Biochemist: This site on a Streptococcus protein tyrosine phosphatase mixes greasy helical surfaces with charged and polar groups. How does a nanobody cover the first while satisfying the second?

The target is: MNNLTLLKEYNFRDLGNHLTQTGQKIKPKTLFRSSKLFGISKIDVDLLQSYGITKVIDFRSANEIKKAPDPDIKNIKNIVIPIFYNDDSELTEFPIEFFNKSDAGFQHMIKTYDQMINQKQSKLGYKKFFRLLLSHPKDESLLFHCSMGKDRTGIASLFLLYILGVDMNDIFHDYLLSNKYLINVRKENIEYVNNHSGNVILMHNLLSLSSAKEEYINRVLNVLDKEYGGILRYINTELGISSQEIEELKDRYLF

The starting nanobody is: QVKLEESGGGLVQAGGSLRLSCAASGRTLIIYAVGWFRQTPGKERELVAAIDSSNGRTHYADSVKGRFTISRDNAKSTVYLQMNSLKPEDTAVYYCAALSLDLASLYWGPGTQVTVSS

Predicted structure:
């Protein structure tokens, strides 16, 4: 394959130029999101450095990192902020039902999105993420990621874009962009389903696991509304981000 | 980068036994479950047996219950299918498949032929 392509294979994108509801924009080449960086090329490493990235925030568990570590990159500090514990009963448990129940993948993802909002570890992780954003040098850039850059990273982006004043429809659109950026993973799974070359139930479950779905992000918004009094109240009370700190984030990351 | 390889297939007389092995090699992945599938020409792959990597829970198709046993050896990164009391209807290509939830990916072996003669 061509040696370019952090953008195409790693769900990599710049959050810059999102328009806020007050007419400001997120600074380009400042905040990036992606999948895990395991296996990136030397050219991709050079690209990350050329953007001025000095911190990589890794939302993965210790087990995930051990099995697929990010590369050690000169002048880039890797910071691990796990959103989930290494708990087999919660995150690594594999129900046999993925082989024999067609909605097992969907239900697994719904539970995972509930946990990202409700679990103490997840709240602590997202709180630490914003602490880092508040202290990151203003002239440097930052990349944050999880395994596929879709779910844990997608929820971090939901909070970040909301705090910065981006309209909710645009936040949904950004969340769903993972389907485009992960197309090679999803295409392979779709091909198996369409050709009936494997077990159809298992292939449908893999599509649920590999897709960003409106049902997943809507589940999060519903939990925030019903159980926490709305996303702003959750940000204030559960993530501990004050109104003054919200304004500081806007000052740092908008232009 | 992950490679699965089945072994232990072959020709056996009805009533006989075979033990299939599925060995994983290459890059370490978090493997959440392993399943054995079989396929006869013109049909889709059917699940024969599966084992959950975390708690060892197993599942069997009705057609093989009591005759087949799935097991694992985590130290060897290998999953086994012990097939006893084989019938001509068990003749198929047997595939192992490993599911990795962290990549939302399924890995297949190339398959091994099992032929049960009457």
């Amino acid at each position: 394959m061509n040696n370019l392509t952090l953008l195409k294979e790693y769900n990599f994108r710049d959050l810059g130029n999102h328009l806020t509801q007050t007419g400001q924009k997120i600074k380009p080449k400042t905040l990036f999101r992606s999948s895990k960086l395991f296996g990136i090329s030397k050219i991709d490493v050079d690209l990350l450095q050329s953007y001025g990235i000095t911190k990589v925030i890794d939302f993965r568990s210790a087990n995930e990192i051990k099995k697929a570590p990010d590369p050690d990159i000169k002048n880039i500090k890797n910071i691990v902020i796990p959103i989930f514990y290494n708990d087999d009963s919660e995150l690594t448990e594999f129900p046999i039902e993925f082989f024999n129940k067609s909605d097992a993948g969907f239900q697994h993802m719904i539970k995972t999105y509930d946990q990202m909002i409700n679990q103490k570890q997840s709240k602590l992780g997202y709180k630490k993420f914003f602490r880092l954003l508040l202290s990151h040098p203003k002239d440097e850039s930052l990349l944050f990621h999880c395994s596929m850059g879709k779910d844990r990273t997608g929820i971090a982006s939901l909070f970040l874009l909301y705090i910065l004043g981006v309209d909710m429809n645009d936040i949904f659109h950004d969340y769903l962009l993972s389907n485009k950026y992960l197309i090679n993973v999803r295409k392979e799974n779709i091909e198996y389903v369409n050709n009936h070359s494997g077990n159809v139930i298992l292939m449908h479950n893999l599509l649920s696991l590999s897709s960003a779905k409106e049902e997943y992000i809507n589940r999060v918004l519903n939990v925030l509304d019903k159980e926490y009094g709305g996303i702003l109240r959750y940000i204030n009370t559960e993530l501990g981000i004050s109104s003054q700190e919200i304004e500081e984030l806007k000052d740092r990351y908008l232009f | 980068q992950v490679k699965l390889e089945e072994s232990g297939g072959g020709l056996v007389q009805a009533g006989g036994s075979l033990r299939l092995s599925c060995a994983a090699s290459g890059r370490t992945l978090i493997i959440y479950a392993v399943g054995w599938f079989r396929q006869t020409p013109g049909k889709e792959r059917e699940l024969v047996a599966a084992i959950d990597s975390s708690n060892g829970r197993t599942h069997y198709a009705d057609s093989v219950k009591g005759r087949f046993t799935i097991s694992r050896d985590n130290a060897k990164s290998t999953v086994y299918l012990q097939m006893n009391s084989l019938k001509p209807e068990d003749t198929a290509v047997y595939y192992c498949a490993a599911l990795s939830l962290d990549l939302a990916s399924l890995y297949w072996g190339p398959g091994t032929q099992v032929t049960v003669s009457s």

Structural biologist: Every structure and outcome here is computed, not measured. Numbering is sequential along each chain, not an antibody scheme. Initially, CDR3 and the framework cover hydrophobic target residues including F98, F99 and L206, while CDR1 reaches target K67 and CDR2 meets target I96. Each design is compared with its parent, the best so far.

Biochemist: First come Y to D at position 32, where CDR1's tyrosine grazes target L91, and L to I at position 101, where CDR3's leucine contacts target F98 and L209. Tighter binding or looser?

Structural biologist: Much tighter in the prediction, so both carry forward. Binder D32 meets target P95, and binder I101 keeps the leucine's partners while adding target P95 and H108. Better nonpolar packing may outweigh a salt bridge lost at binder R57, but neither substitution can take sole credit.

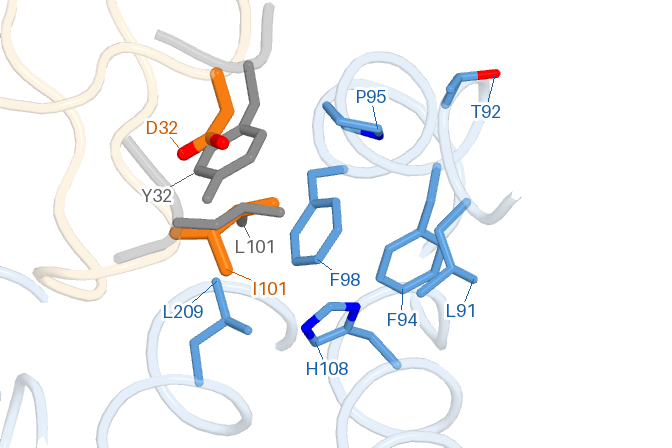
Y to D at position 32 and L to I at position 101 near target P95, F98 and L209, with old side chains gray, new ones orange and target residues blue. The close-ups each come from a single predicted structure, whose polar contacts are dashed; the discussion ignores those that don't recur across predictions.

Biochemist: Next are I to A at position 101, replacing that isoleucine, and S to T at position 105, where CDR3 brushes target N189 and L206. Is association less stable?

Structural biologist: Yes, the modelled association is far less stable, and the parent stays. Alanine trades the isoleucine's partners for target L91, while threonine makes only glancing contact. Lost hydrophobic bulk is a plausible cause, though threonine may contribute.

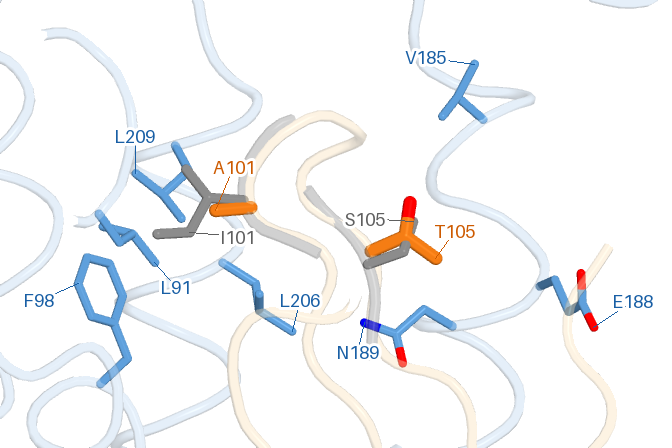
I to A at position 101 and S to T at position 105, near target L91, F98, N189 and L206.

Biochemist: Take I to M at position 51, a CDR2 residue that scarcely reaches target I96. Does binding drop?

Structural biologist: Yes, predicted binding drops, so isoleucine stays. Methionine is equally peripheral, and binder L106 loses a backbone hydrogen bond to target Y192. The local contacts don't explain the result.

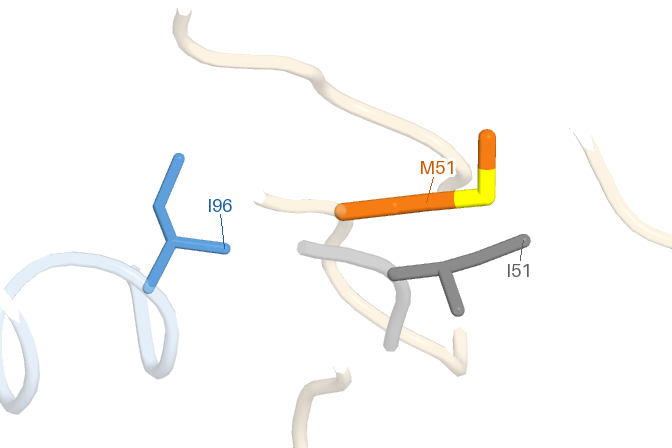
I to M at position 51, beside target I96.

Biochemist: How would you classify A to V at position 50, where CDR2 rests against target I96 and F99?

Structural biologist: As affinity-reducing in the model, so it is dropped. Valine keeps both partners, but contacts rearrange elsewhere, with binder A33 losing target I96. The branched side chain may crowd a snug spot.

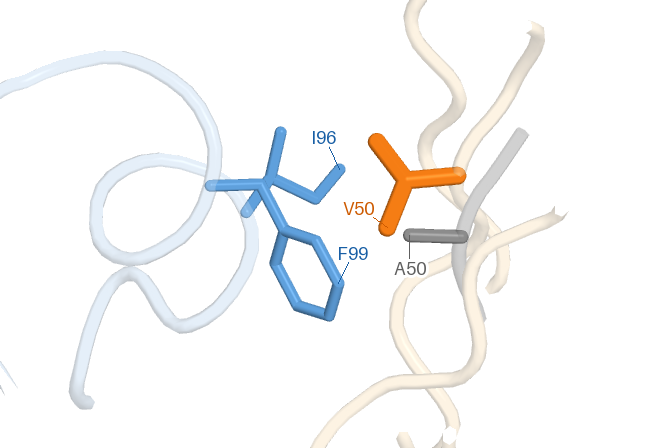
A to V at position 50, beside target I96 and F99.

Biochemist: Do T to S at position 28 in CDR1 and I to D at position 51 make the binder stick better? The originals skim target K67 and I96, respectively.

Structural biologist: No, computed binding worsens, and neither is kept. The pose shifts, serine has no steady partner, and aspartate still only skims target I96. With both replacements at position 51 faring poorly, isoleucine may support the nanobody's own structure.

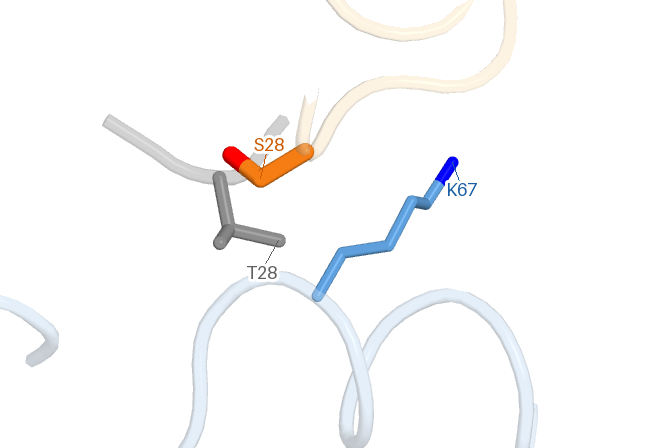
T to S at position 28, beside target K67.

Biochemist: Now D to S at position 52 in CDR2, lightly touching target E93, P95 and I96, with Y to L at position 107 in CDR3, grazing target Y192. Tighter or looser?

Structural biologist: Neither; it is predicted to bind about as well, and the parent stands. Serine remains marginal and leucine makes no lasting contact, suggesting that neither original side chain contributes much in this parent.

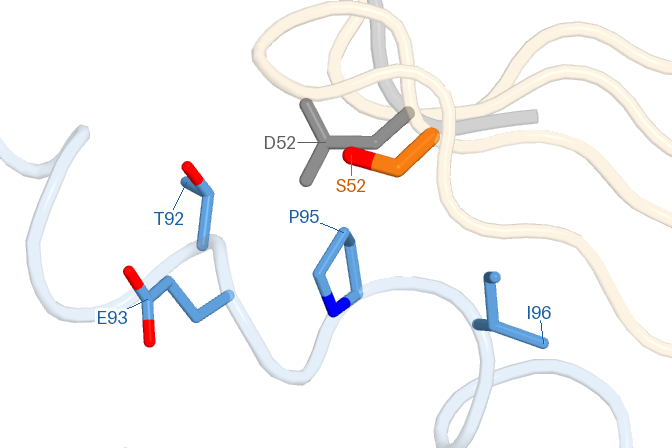
D to S at position 52, near target E93, P95 and I96.

Biochemist: Does L to F at position 29, where CDR1's leucine just reaches target K67, destabilize the association?

Structural biologist: No, the modelled association becomes more stable, making this the parent. Phenylalanine lies against target K67, binder R27 hydrogen-bonds to that lysine's backbone, and binder H59 meets target N100. The broad ring probably suits lysine's hydrocarbon stem and steadies the loop.

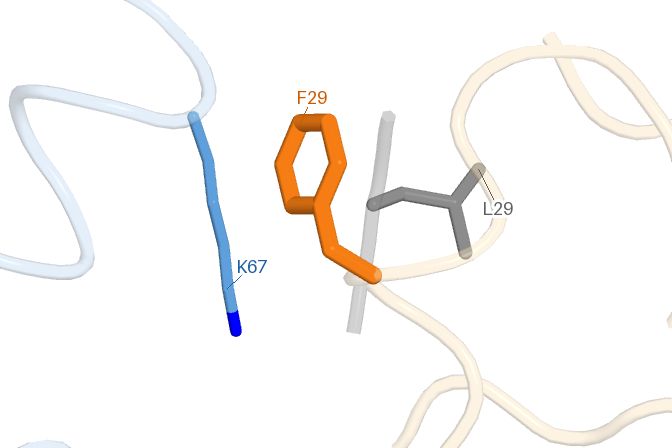
L to F at position 29, beside target K67.

Biochemist: Judge V to K at position 34, a CDR1 residue brushing target F99. Does binding fall?

Structural biologist: Yes, predicted binding falls steeply, so valine stays. The nanobody docks differently, with lysine grazing target V200. This position usually faces a nanobody's core, where a charge would probably be disruptive.

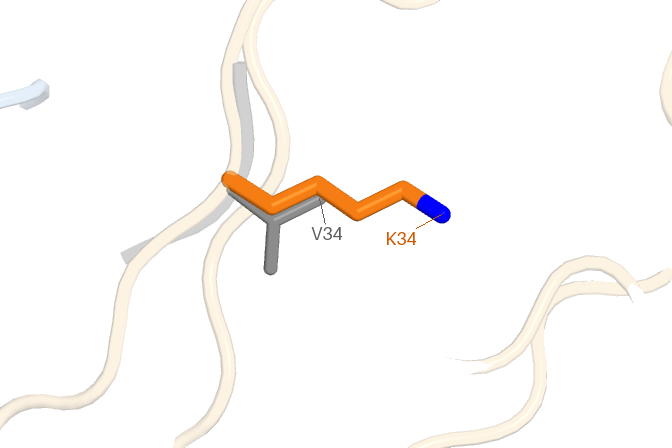
V to K at position 34, with no target residue close enough to draw.

Biochemist: Classify R to N at position 27 with S to V at position 105. The arginine bonds to target K67's backbone, and the serine skims target N189 and L206.

Structural biologist: Strongly affinity-reducing by prediction, and both are discarded. No reliable pose emerges, so new contacts are unknown. Losing arginine's hydrogen bond could matter, as could branching at position 105, a feature shared with the earlier threonine.

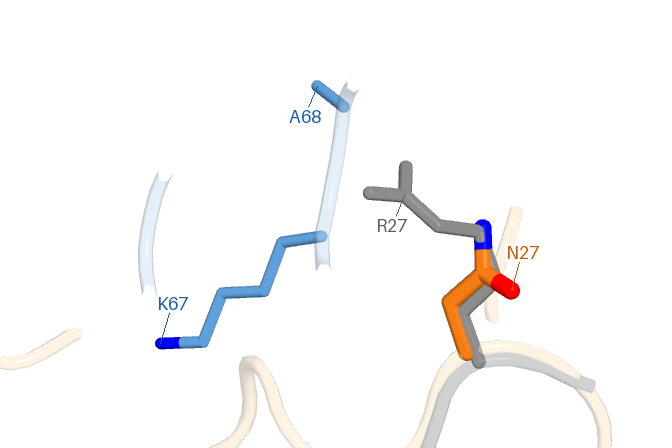
R to N at position 27, near target K67 and A68.

Biochemist: Do R to D at position 57 and A to M at position 97 improve sticking? The CDR2 arginine bonds to target E93's backbone and contacts target F94 and I96; the CDR3 alanine hardly meets target F99.

Structural biologist: No, expected binding is much worse, so the parent remains. The binder cannot be placed with confidence. Aspartate might repel target E93, or methionine might be too bulky.

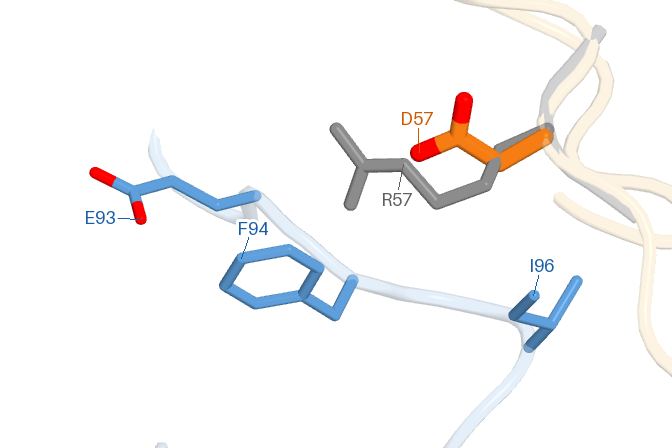
R to D at position 57, near target E93, F94 and I96.

Biochemist: What about R to F at position 57, replacing the same arginine, with L to A at position 99, where CDR3 presses against target F98 and F99? Tighter or looser?

Structural biologist: Far looser in the prediction, and neither is retained. Again there is no trustworthy pose. Alanine probably leaves the target's rings poorly covered, and phenylalanine cannot supply arginine's hydrogen bond, but the effects aren't separable.

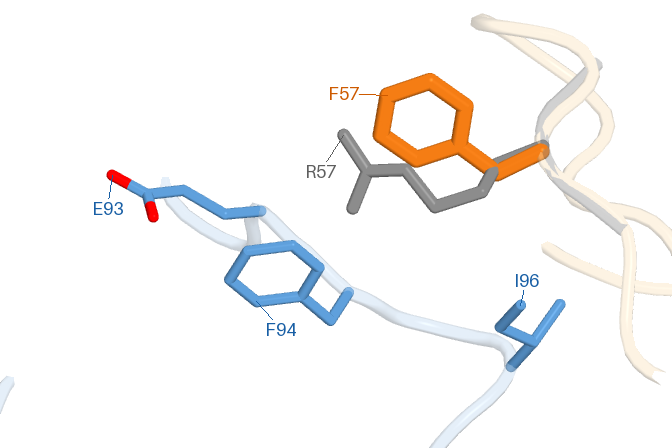
R to F at position 57, near target E93, F94 and I96.

Biochemist: Consider R to W at position 57 with I to F at position 101, whose isoleucine now contacts target T92, P95, F98, H108 and L209. Is association less stable?

Structural biologist: Yes, computed stability declines, leaving the parent in place. In a different pose, tryptophan meets target N194 and N195, and phenylalanine meets target I190 and M203. One or both rings may not fit the original arrangement.

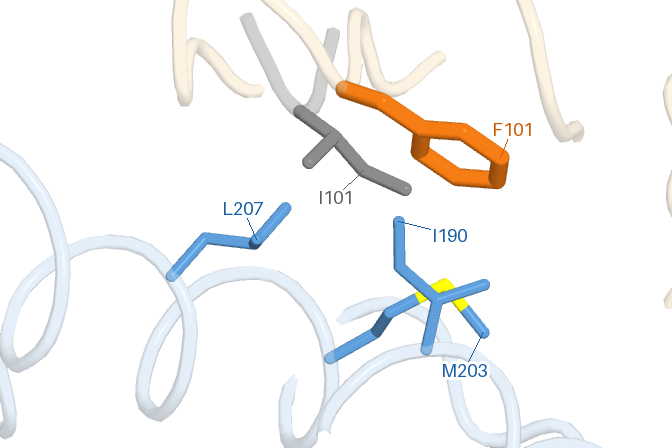
I to F at position 101, with target I190, M203 and L207.

Biochemist: Judge D to N at position 52 with L to S at position 103. The aspartate now contacts target P95 and I96, bonding to the latter's backbone, and the CDR3 leucine grazes target K36. Does binding drop?

Structural biologist: No, predicted binding climbs, and both carry forward. Asparagine hydrogen-bonds to target T92's backbone and stays against target I96, while serine has no steady partner. Binder R57 gains a salt bridge with target E93. Removing a nearby negative charge may favor that pairing, though shedding a largely unused leucine could also help.

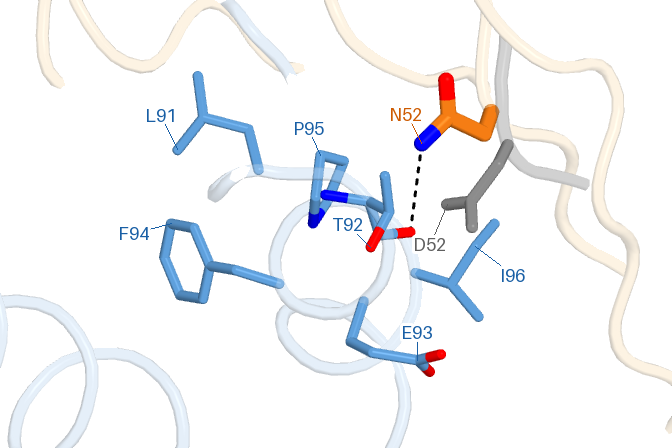
D to N at position 52, near target T92, E93, P95 and I96.

Biochemist: Classify L to Y at position 99, replacing the leucine against target F98 and F99.

Structural biologist: Sharply affinity-reducing in the model, so leucine stays. The binder repositions, putting tyrosine against a patch including target I190, V200 and M203. Together with the alanine design, this suggests that the original spot needs a medium-sized nonpolar side chain.

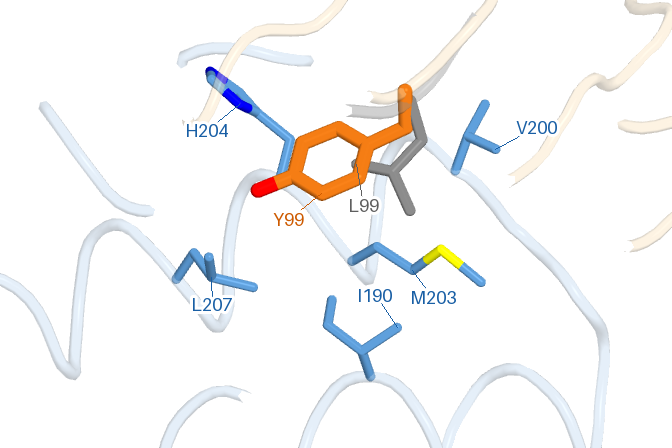
L to Y at position 99, with target I190, V200 and M203.

Biochemist: Do F to L at position 29 and I to L at position 101 make it stick better? The current residues lie against target K67 and F94, respectively.

Structural biologist: No, predicted binding worsens, and the parent holds. Binder L101 keeps target F94 and adds target L209, but binder L29 has no steady contact and binder R27 loses its bond to target K67. That mirrors the earlier gain from phenylalanine, making position 29 the likelier cause.

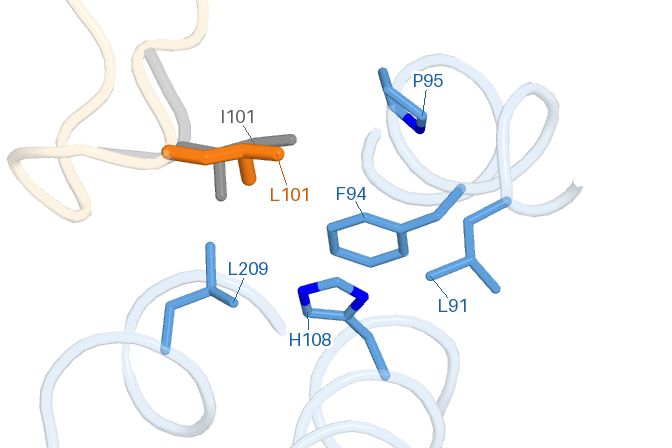
I to L at position 101, near target F94, P95 and L209.

Biochemist: Which design is best overall, and what does this target want?

Structural biologist: The best carries F29, D32, N52, I101 and S103. It has a confidently modelled interface and is predicted to bind far better than the start.

Its sequence is: QVKLEESGGGLVQAGGSLRLSCAASGRTFIIDAVGWFRQTPGKERELVAAINSSNGRTHYADSVKGRFTISRDNAKSTVYLQMNSLKPEDTAVYYCAALSIDSASLYWGPGTQVTVSS

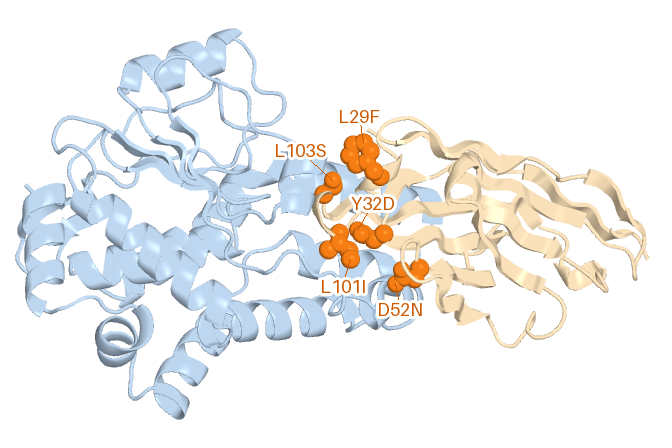
The final complex, with the target pale blue, the binder pale orange and side chains that differ from the start as orange spheres.

Structural biologist: The predictions favor a closely fitted hydrophobic center: binder L99 and L106 on target F98 and F99, binder I101 on target F94, and framework F37 and W108 on target L202. Around it, they favor an aromatic ring at binder position 29 and arginine at 27 beside target K67, plus neutral, polar N52 and positive R57 on the binder near target T92 and E93. They also favor keeping binder A50 small, I51 unchanged and S105 small and polar. They disfavor lysine at binder position 34 and much smaller or larger side chains at 99 and 101, although preferences drawn from paired substitutions remain less certain.